# Fitting a minibinder to a YfiR family protein

How can a small helical protein cover an oily patch while also satisfying the charges around it? This site on a YfiR family protein from an Acidobacteriota bacterium poses that problem, with leucine and phenylalanine side chains lying among glutamates and arginines.

Target sequence: MLAVLSTSAPSAAQEVVEVTPEYRLKAEFIHNFIKFIEWPDGAGGGPLTICVAGQNPFGSTLTTQVEGDTVSGRPIALRVILEPEDGCHVVFVPRTSLGPQAYLRQAQGTPTLTVGEAPDFVTQGGIIGFSMEAERVRFTIDQAAAEKAGLKISSRLLTLARQPE

The starting binder has 86 residues and three helices: MEEDEEEEDAALSFMLMLSFERRLQRWRREAEEADDEEEVRRFRRRVRRNYRRPLDPLPFALGEEERERMRREYRRYVRELLRLLR

Modelled complex:
Amino acid sequence: MLAVLSTSAPSAAQEVVEVTPEYRLKAEFIHNFIKFIEWPDGAGGGPLTICVAGQNPFGSTLTTQVEGDTVSGRPIALRVILEPEDGCHVVFVPRTSLGPQAYLRQAQGTPTLTVGEAPDFVTQGGIIGFSMEAERVRFTIDQAAAEKAGLKISSRLLTLARQPE
Amino acid sequence: MEEDEEEEDAALSFMLMLSFERRLQRWRREAEEADDEEEVRRFRRRVRRNYRRPLDPLPFALGEEERERMRREYRRYVRELLRLLR
């Protein structure tokens, strides 16, 4: 008698990190943000670094999307950070973050693109905020905040953004 | 207004399609720089796996008509890309 697999998929969901369609799409948006935004010259050596604060909702998707790509000759790297750090060119603050304000404070005065999902992320000083409109992913951009950070945003990307309230 | 949403969908679709094309061309260049047939086969598998994957999240971005247009355009692009590598 084959004692059929008593181990009903022992947490198969726990062994495989599944990335939702929402986050696969947001990864595409983030990849486009870095292609349509210019960081100032001399913003550090090494790769253009995307930092994800806390739990990484992208799994390997964002890494796979940017693998082998460059921005202004710089390769693109992704790191998960557990607290605010120097050396991030992009900081993504997922909706699960307990304290987006700390990341926003760390980014002040630096050329760091801050991207968040909290409804008030942009009004609290973030640069790009994701939102859901009729179950569609959209985003807003605070161009003044981007300019203050020294980032230049392509008019093409600005055209795609929703107007802030 | 439905007309405004269609224009926004078309602009967003254009951006996404450019992203997909750039990524596929980057992977093609990587495969062409490889020095053996196994790397070309790896590229083909990578493209085939990603053929459906980039299209899956489109309902979260685009309305049905623009999704269908983009699916047709993307499929055509992938077929031509794979044909050139044979």

All structures and binding effects here are computed, and only experiments could confirm them. Each round mutates the parent, meaning the best binder so far.

## S19I/F20H/D56Q/P59E

Binder S19 hydrogen-bonds to target N32, F20 rests on target E28, D56 pairs with target R24, and P59's backbone bonds to target R136. Does S19I/F20H/D56Q/P59E favour binding or disfavour it?

It strongly disfavours predicted binding, and no reliable complex emerges. Isoleucine lacks serine's hydroxyl and glutamine lacks aspartate's charge, so lost polar pairings may contribute.

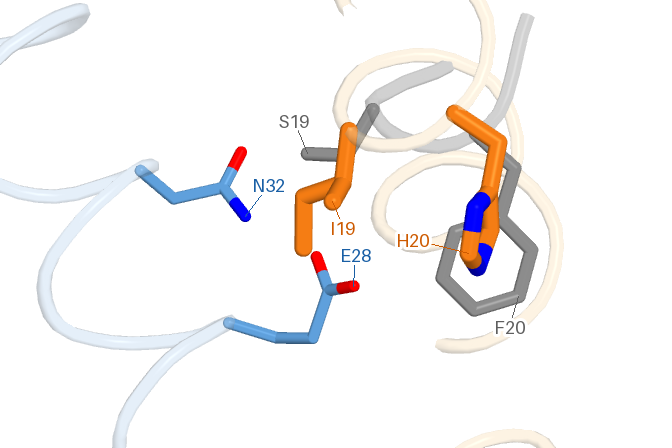
S19I and F20H are overlaid on the parent's pose by target E28 and N32, with old side chains gray, new ones orange and target residues blue. Throughout, dashed lines are the polar contacts of just the one model drawn; the text counts only contacts that most of the models share.

## M15Y/R26H

Binder M15 lies against target F29, N32 and L160. R26 bonds to the backbone of target Q65 and E67, touches G68 and pairs with D69. What does M15Y/R26H do to the interaction?

It loosens the modelled interaction drastically, leaving the binder's placement uncertain. Tyrosine may be too bulky, or histidine too short and weakly charged to replace arginine.

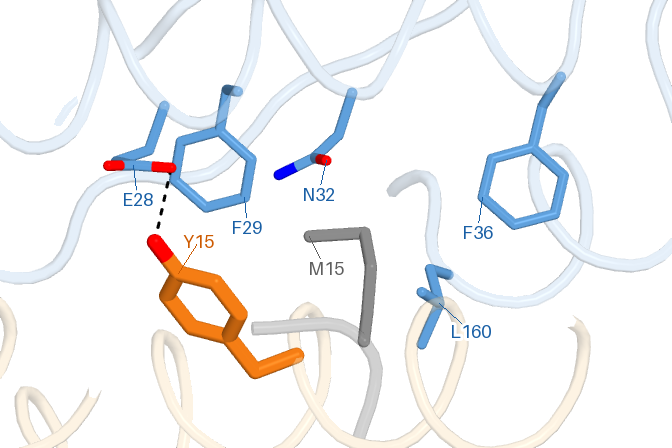
M15Y is shown with target E28, F29, N32, F36 and L160.

## A11M/R23D/L62W

Binder R23 pairs with target E28 and leans on Q65, while A11 and L62 graze target L160 and R136 respectively. Is it true that A11M/R23D/L62W binds less well than the parent?

True, and by far in the prediction, which finds no convincing pose. Putting an acid beside target E28 is a plausible cause, though it is not tested alone.

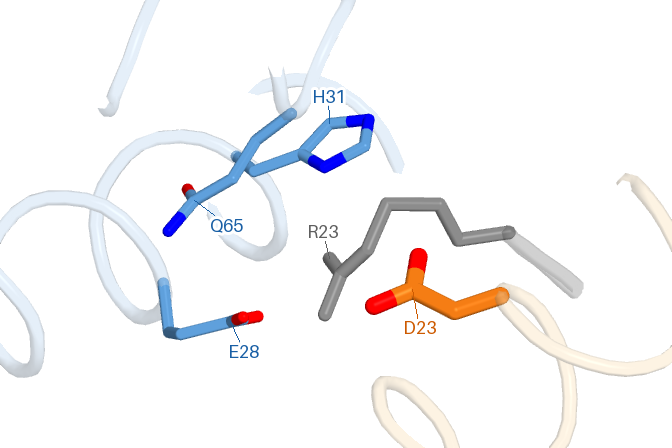
R23D is overlaid on the parent's pose near target E28, H31 and Q65.

## E8D/L12F/F20L/F60A

Binder E8 pairs with target R162, L12 touches target F29 and R138, and F20 meets target E28. F60 covers target P21 and M132 and bonds backbone to backbone with V137. Is binding preserved in E8D/L12F/F20L/F60A?

No, predicted binding is greatly reduced, with no dependable docking. Alanine may leave a hollow at position 60, or phenylalanine may crowd position 12.

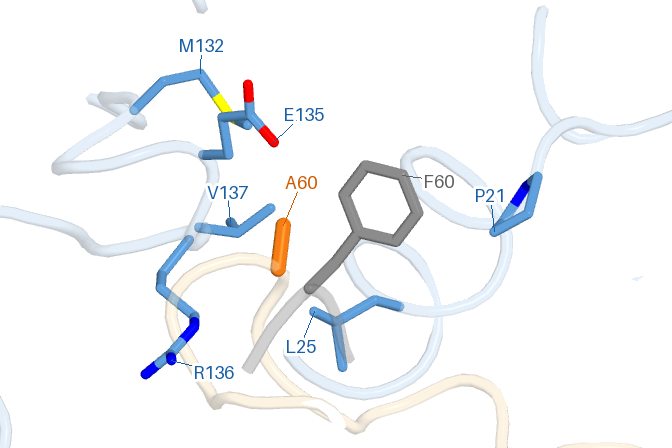
F60A is overlaid on the parent's pose among target P21, L25, M132 and E135 to V137.

## P57A

Binder P57, in the second helix, sits against target P21 and L25. Does P57A help binding or hinder it?

It helps, by the computed estimate, and becomes the parent. A57 keeps only the P21 contact. Binder E5 gains a salt bridge to target R136, while D56 loses its bridge to target R24. These contacts do not explain the gain, but removing proline may relax the helix.

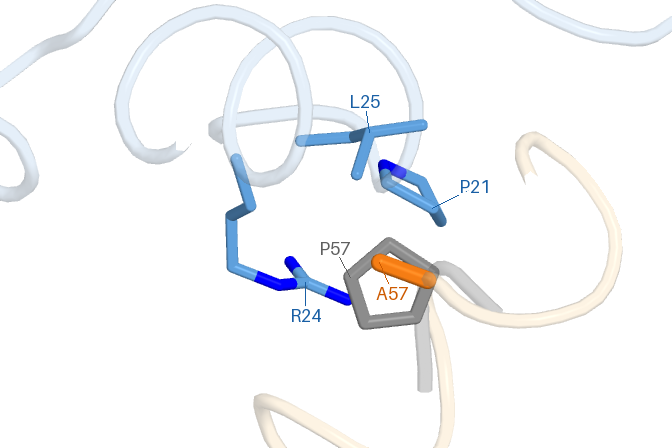
P57A appears beside target P21, R24 and L25.

## E8L/F60L

Binder E8 now pairs with target R138 and R162, and F60 touches target P21, E22 and M132. How does E8L/F60L affect the interaction?

It tightens the predicted interaction, and both mutations are kept. L8 lies along target R138, L160 and R162, and L60 gives up M132 but retains the V137 backbone bond. Binder E5 switches from target R136 to R138 and R162, and D56 regains target R24. Leucine 8 may add nonpolar contact while E5 takes over the charge pairing.

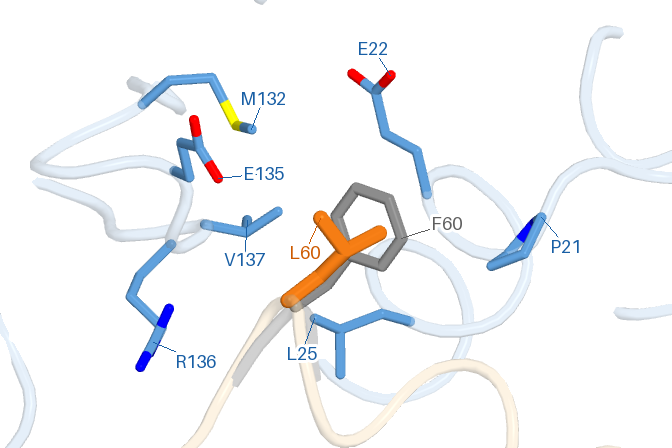
F60L is shown among target P21, E22, L25, M132 and E135 to V137.

## L16F/D56E/L81F

Binder L16 touches target L25 and E28, D56 pairs with target R24, and L81 has no lasting target contact. Is L16F/D56E/L81F a weaker binder than the parent?

No, it is predicted to bind better and becomes the parent. F16 also reaches target F29, E56 only brushes target P21 and R24, and F81 stays clear. Fuller coverage of the oily patch is a likely reason, though F16 is not isolated.

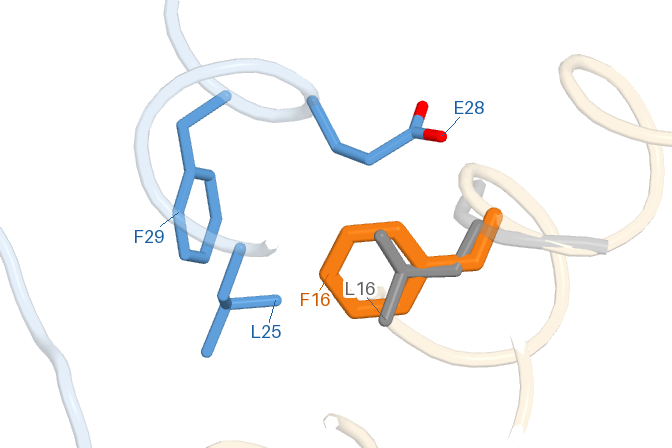
L16F faces target L25, E28 and F29.

## P54K

Binder P54 makes no consistent contact with the target. Does binding survive P54K?

Yes, predicted binding is essentially preserved, and the parent stays. K54 pairs with target E28, and binder E56 with target R24. However, binder F20, R23 and W27 lose packing against the target, and binder R22 nears the like-charged target K35. Gains and losses may cancel.

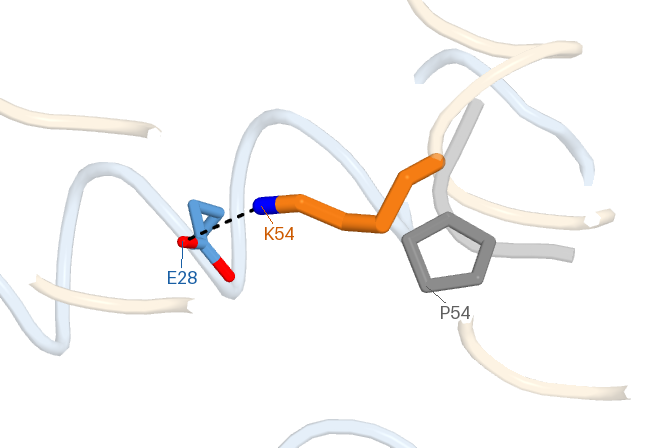
P54K is shown with target E28.

## L62I/G63A

Binder loop residues L62 and G63 only skim target R136. Does L62I/G63A favour binding or disfavour it?

Neither, the prediction suggests, so the parent remains. The new residues skim R136 too, leaving the contacts much as they were.

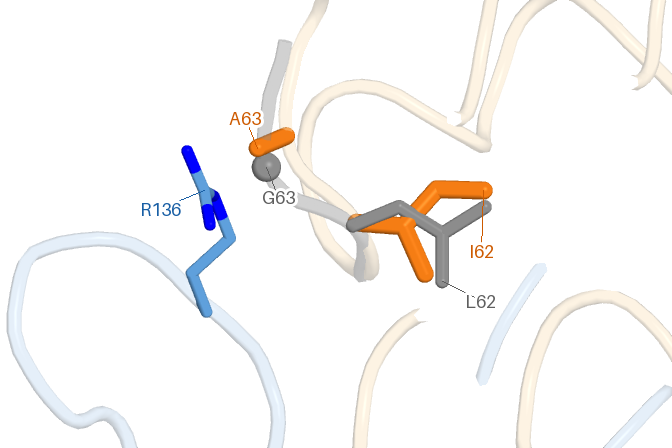
L62I and G63A lie near target R136.

## R23Q/R53L/L60V

Binder R23 pairs with target E28, R53 sits near the like-charged target R24, and L60 rests on target P21 and E22. What happens to the interaction with R23Q/R53L/L60V?

It weakens sharply in the model, and no trustworthy arrangement appears. Any relief from repulsion may be outweighed by losing R23's charge or by valine's shorter reach.

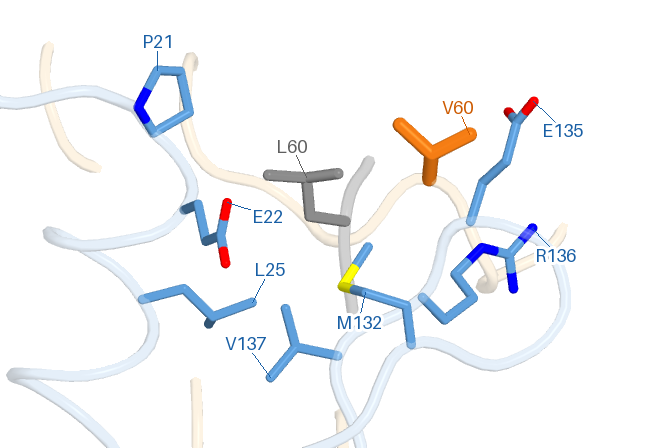
L60V is overlaid on the parent's pose among target P21, E22, L25, M132 and E135 to V137.

## L12T/F43I/P59Y/L60Y

Binder L12 contacts target F29 and L160, and F43 meets target L5. P59 grazes target E135 and R136, and L60 touches target P21 and E22. Is it true that L12T/F43I/P59Y/L60Y falls short of the parent?

True, it is expected to bind far less well, and its pose is unresolved. Threonine may be too small and polar for the oily patch, or the tyrosines may fit poorly.

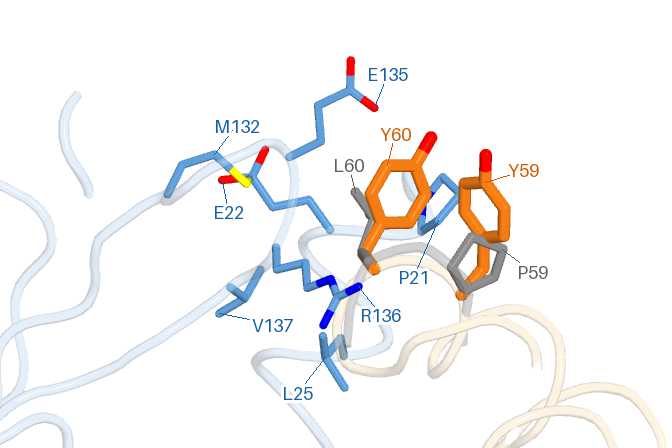
L60Y and P59Y appear with target P21, E22, L25, M132 and E135 to V137.

## G63A

Binder G63 makes only glancing contact with target R136. Is binding preserved with G63A alone?

No, predicted binding is reduced. A63 makes the same faint contact, so the interface offers no explanation. Since the mutation is tolerated alongside L62I, its cost may depend on its neighbour.

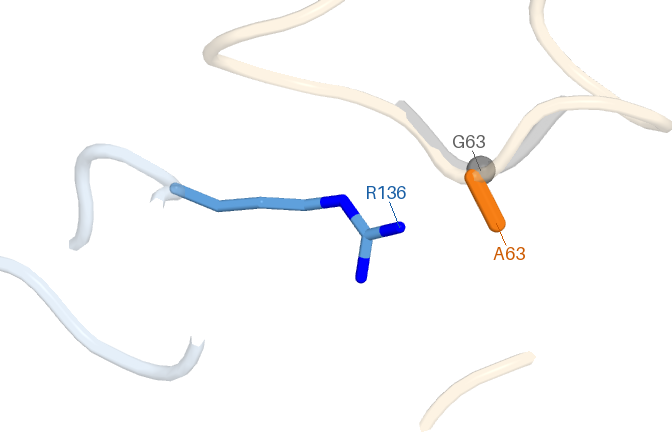
G63A sits near target R136.

## M15L/F16E/R23K/E30K

Binder M15 and F16 together cover target L25, E28, F29, N32 and F36. R23 pairs with target E28, and E30 brushes target E67 and G68. Does M15L/F16E/R23K/E30K work for binding or against it?

Heavily against it, in a prediction that yields no credible complex. F16E is a natural suspect, since it would put an acid on an oily surface beside target E28.

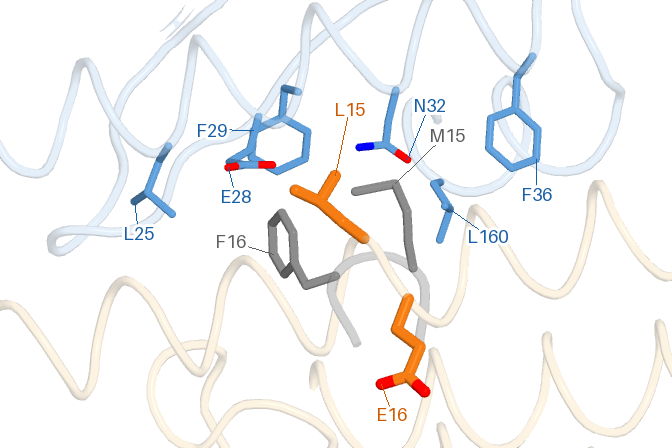
M15L and F16E are shown with target L25, E28, F29, N32, F36 and L160.

## N50Q/R79E

Neither binder N50 nor R79 touches the target steadily. What does N50Q/R79E do to the interaction?

It greatly loosens the computed interaction. The new residues make no steady contact either, but the binder shifts, and its F20, R23 and R26 lose packing on target E28, Q65 and D69 respectively. The effect is presumably indirect.

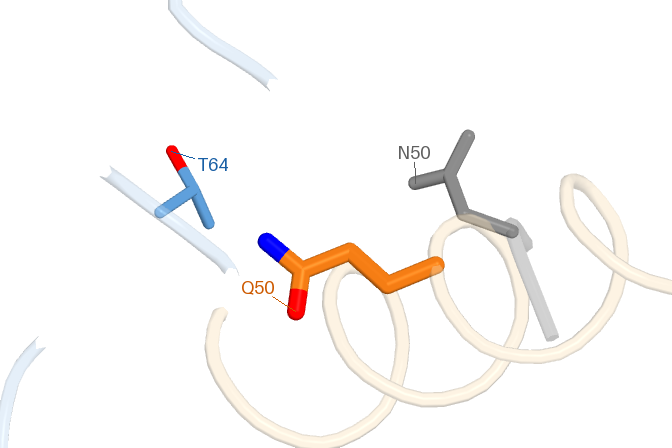
N50Q appears near target T64, with the parent overlaid on the new pose.

## A11Q/E30R/P54K/L62I

Binder A11 grazes target L160, E30 grazes target E67 and G68, and L62 grazes target R136, while P54 stands clear. Does A11Q/E30R/P54K/L62I bind worse than the parent?

No, it binds better in the prediction and becomes the parent. Q11 settles against target L160 and K54 pairs with target E28, while R30 and I62 remain peripheral. Binder R46 and E56 gain bridges to target E67 and R24, though binder E5, F20 and A57 lose contacts. Added packing and better charge matching may combine, since P54K alone brings no gain.

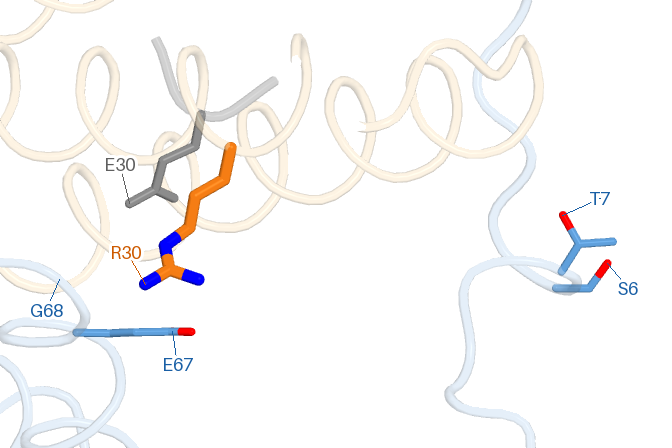
E30R is shown with target S6, T7, E67 and G68.

## A10R/E64P/R79E

Binder A10, E64 and R79 all lack stable target contacts. Does binding hold up in A10R/E64P/R79E?

Yes, predicted binding is about the same, and the parent is retained. P64 brushes target R136, and binder R23 gains a hydrogen bond to target Q65. R79E is tolerated here, which casts suspicion on N50Q in the earlier pair, although the backgrounds differ.

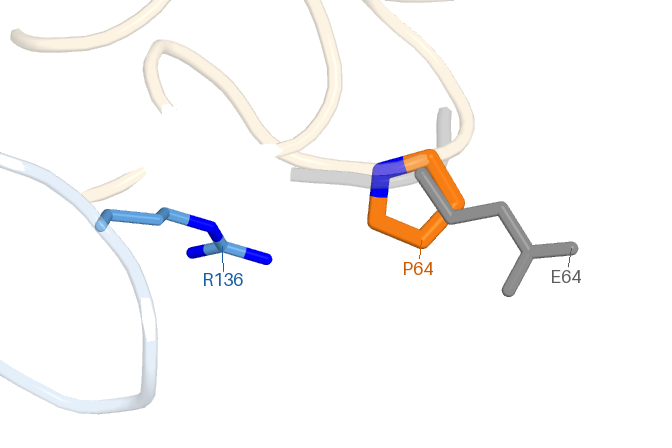
E64P lies near target R136.

## What does this target want?

The best design carries E8L/A11Q/L16F/E30R/P54K/D56E/P57A/F60L/L62I/L81F and is predicted to bind far better than the start: MEEDEEELDAQLSFMFMLSFERRLQRWRRRAEEADDEEEVRRFRRRVRRNYRRKLEALPLAIGEEERERMRREYRRYVREFLRLLR

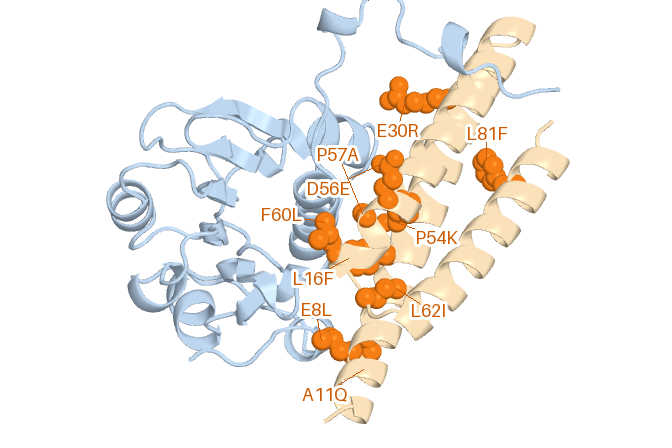
The final complex shows the target in pale blue, the binder in pale orange and the changed side chains as orange spheres.

The predictions favour a nonpolar face on the first helix, with binder L8, L12, M15 and F16 covering target L25, F29, F36 and L160. On the second helix they favour alanine over proline at 57, and a sizeable hydrophobic residue such as leucine at 60, with the backbone of binder 60 and 61 bonding to target V137 and R138.

Around this core they favour matched polar partners. Binder S19 bonds to target N32. Binder R23 and K54 meet target E28, while R26 and R46 meet target D69 and E67. Binder D9 and E56 pair with target R138 and R24.

The predictions argue against acids at binder 16 or 23, small residues at 60, and disturbing L12, M15, S19 or R26. These warnings come from grouped mutations, so each is tentative. Even positions away from the target deserve care, because changing them can shift the modelled pose.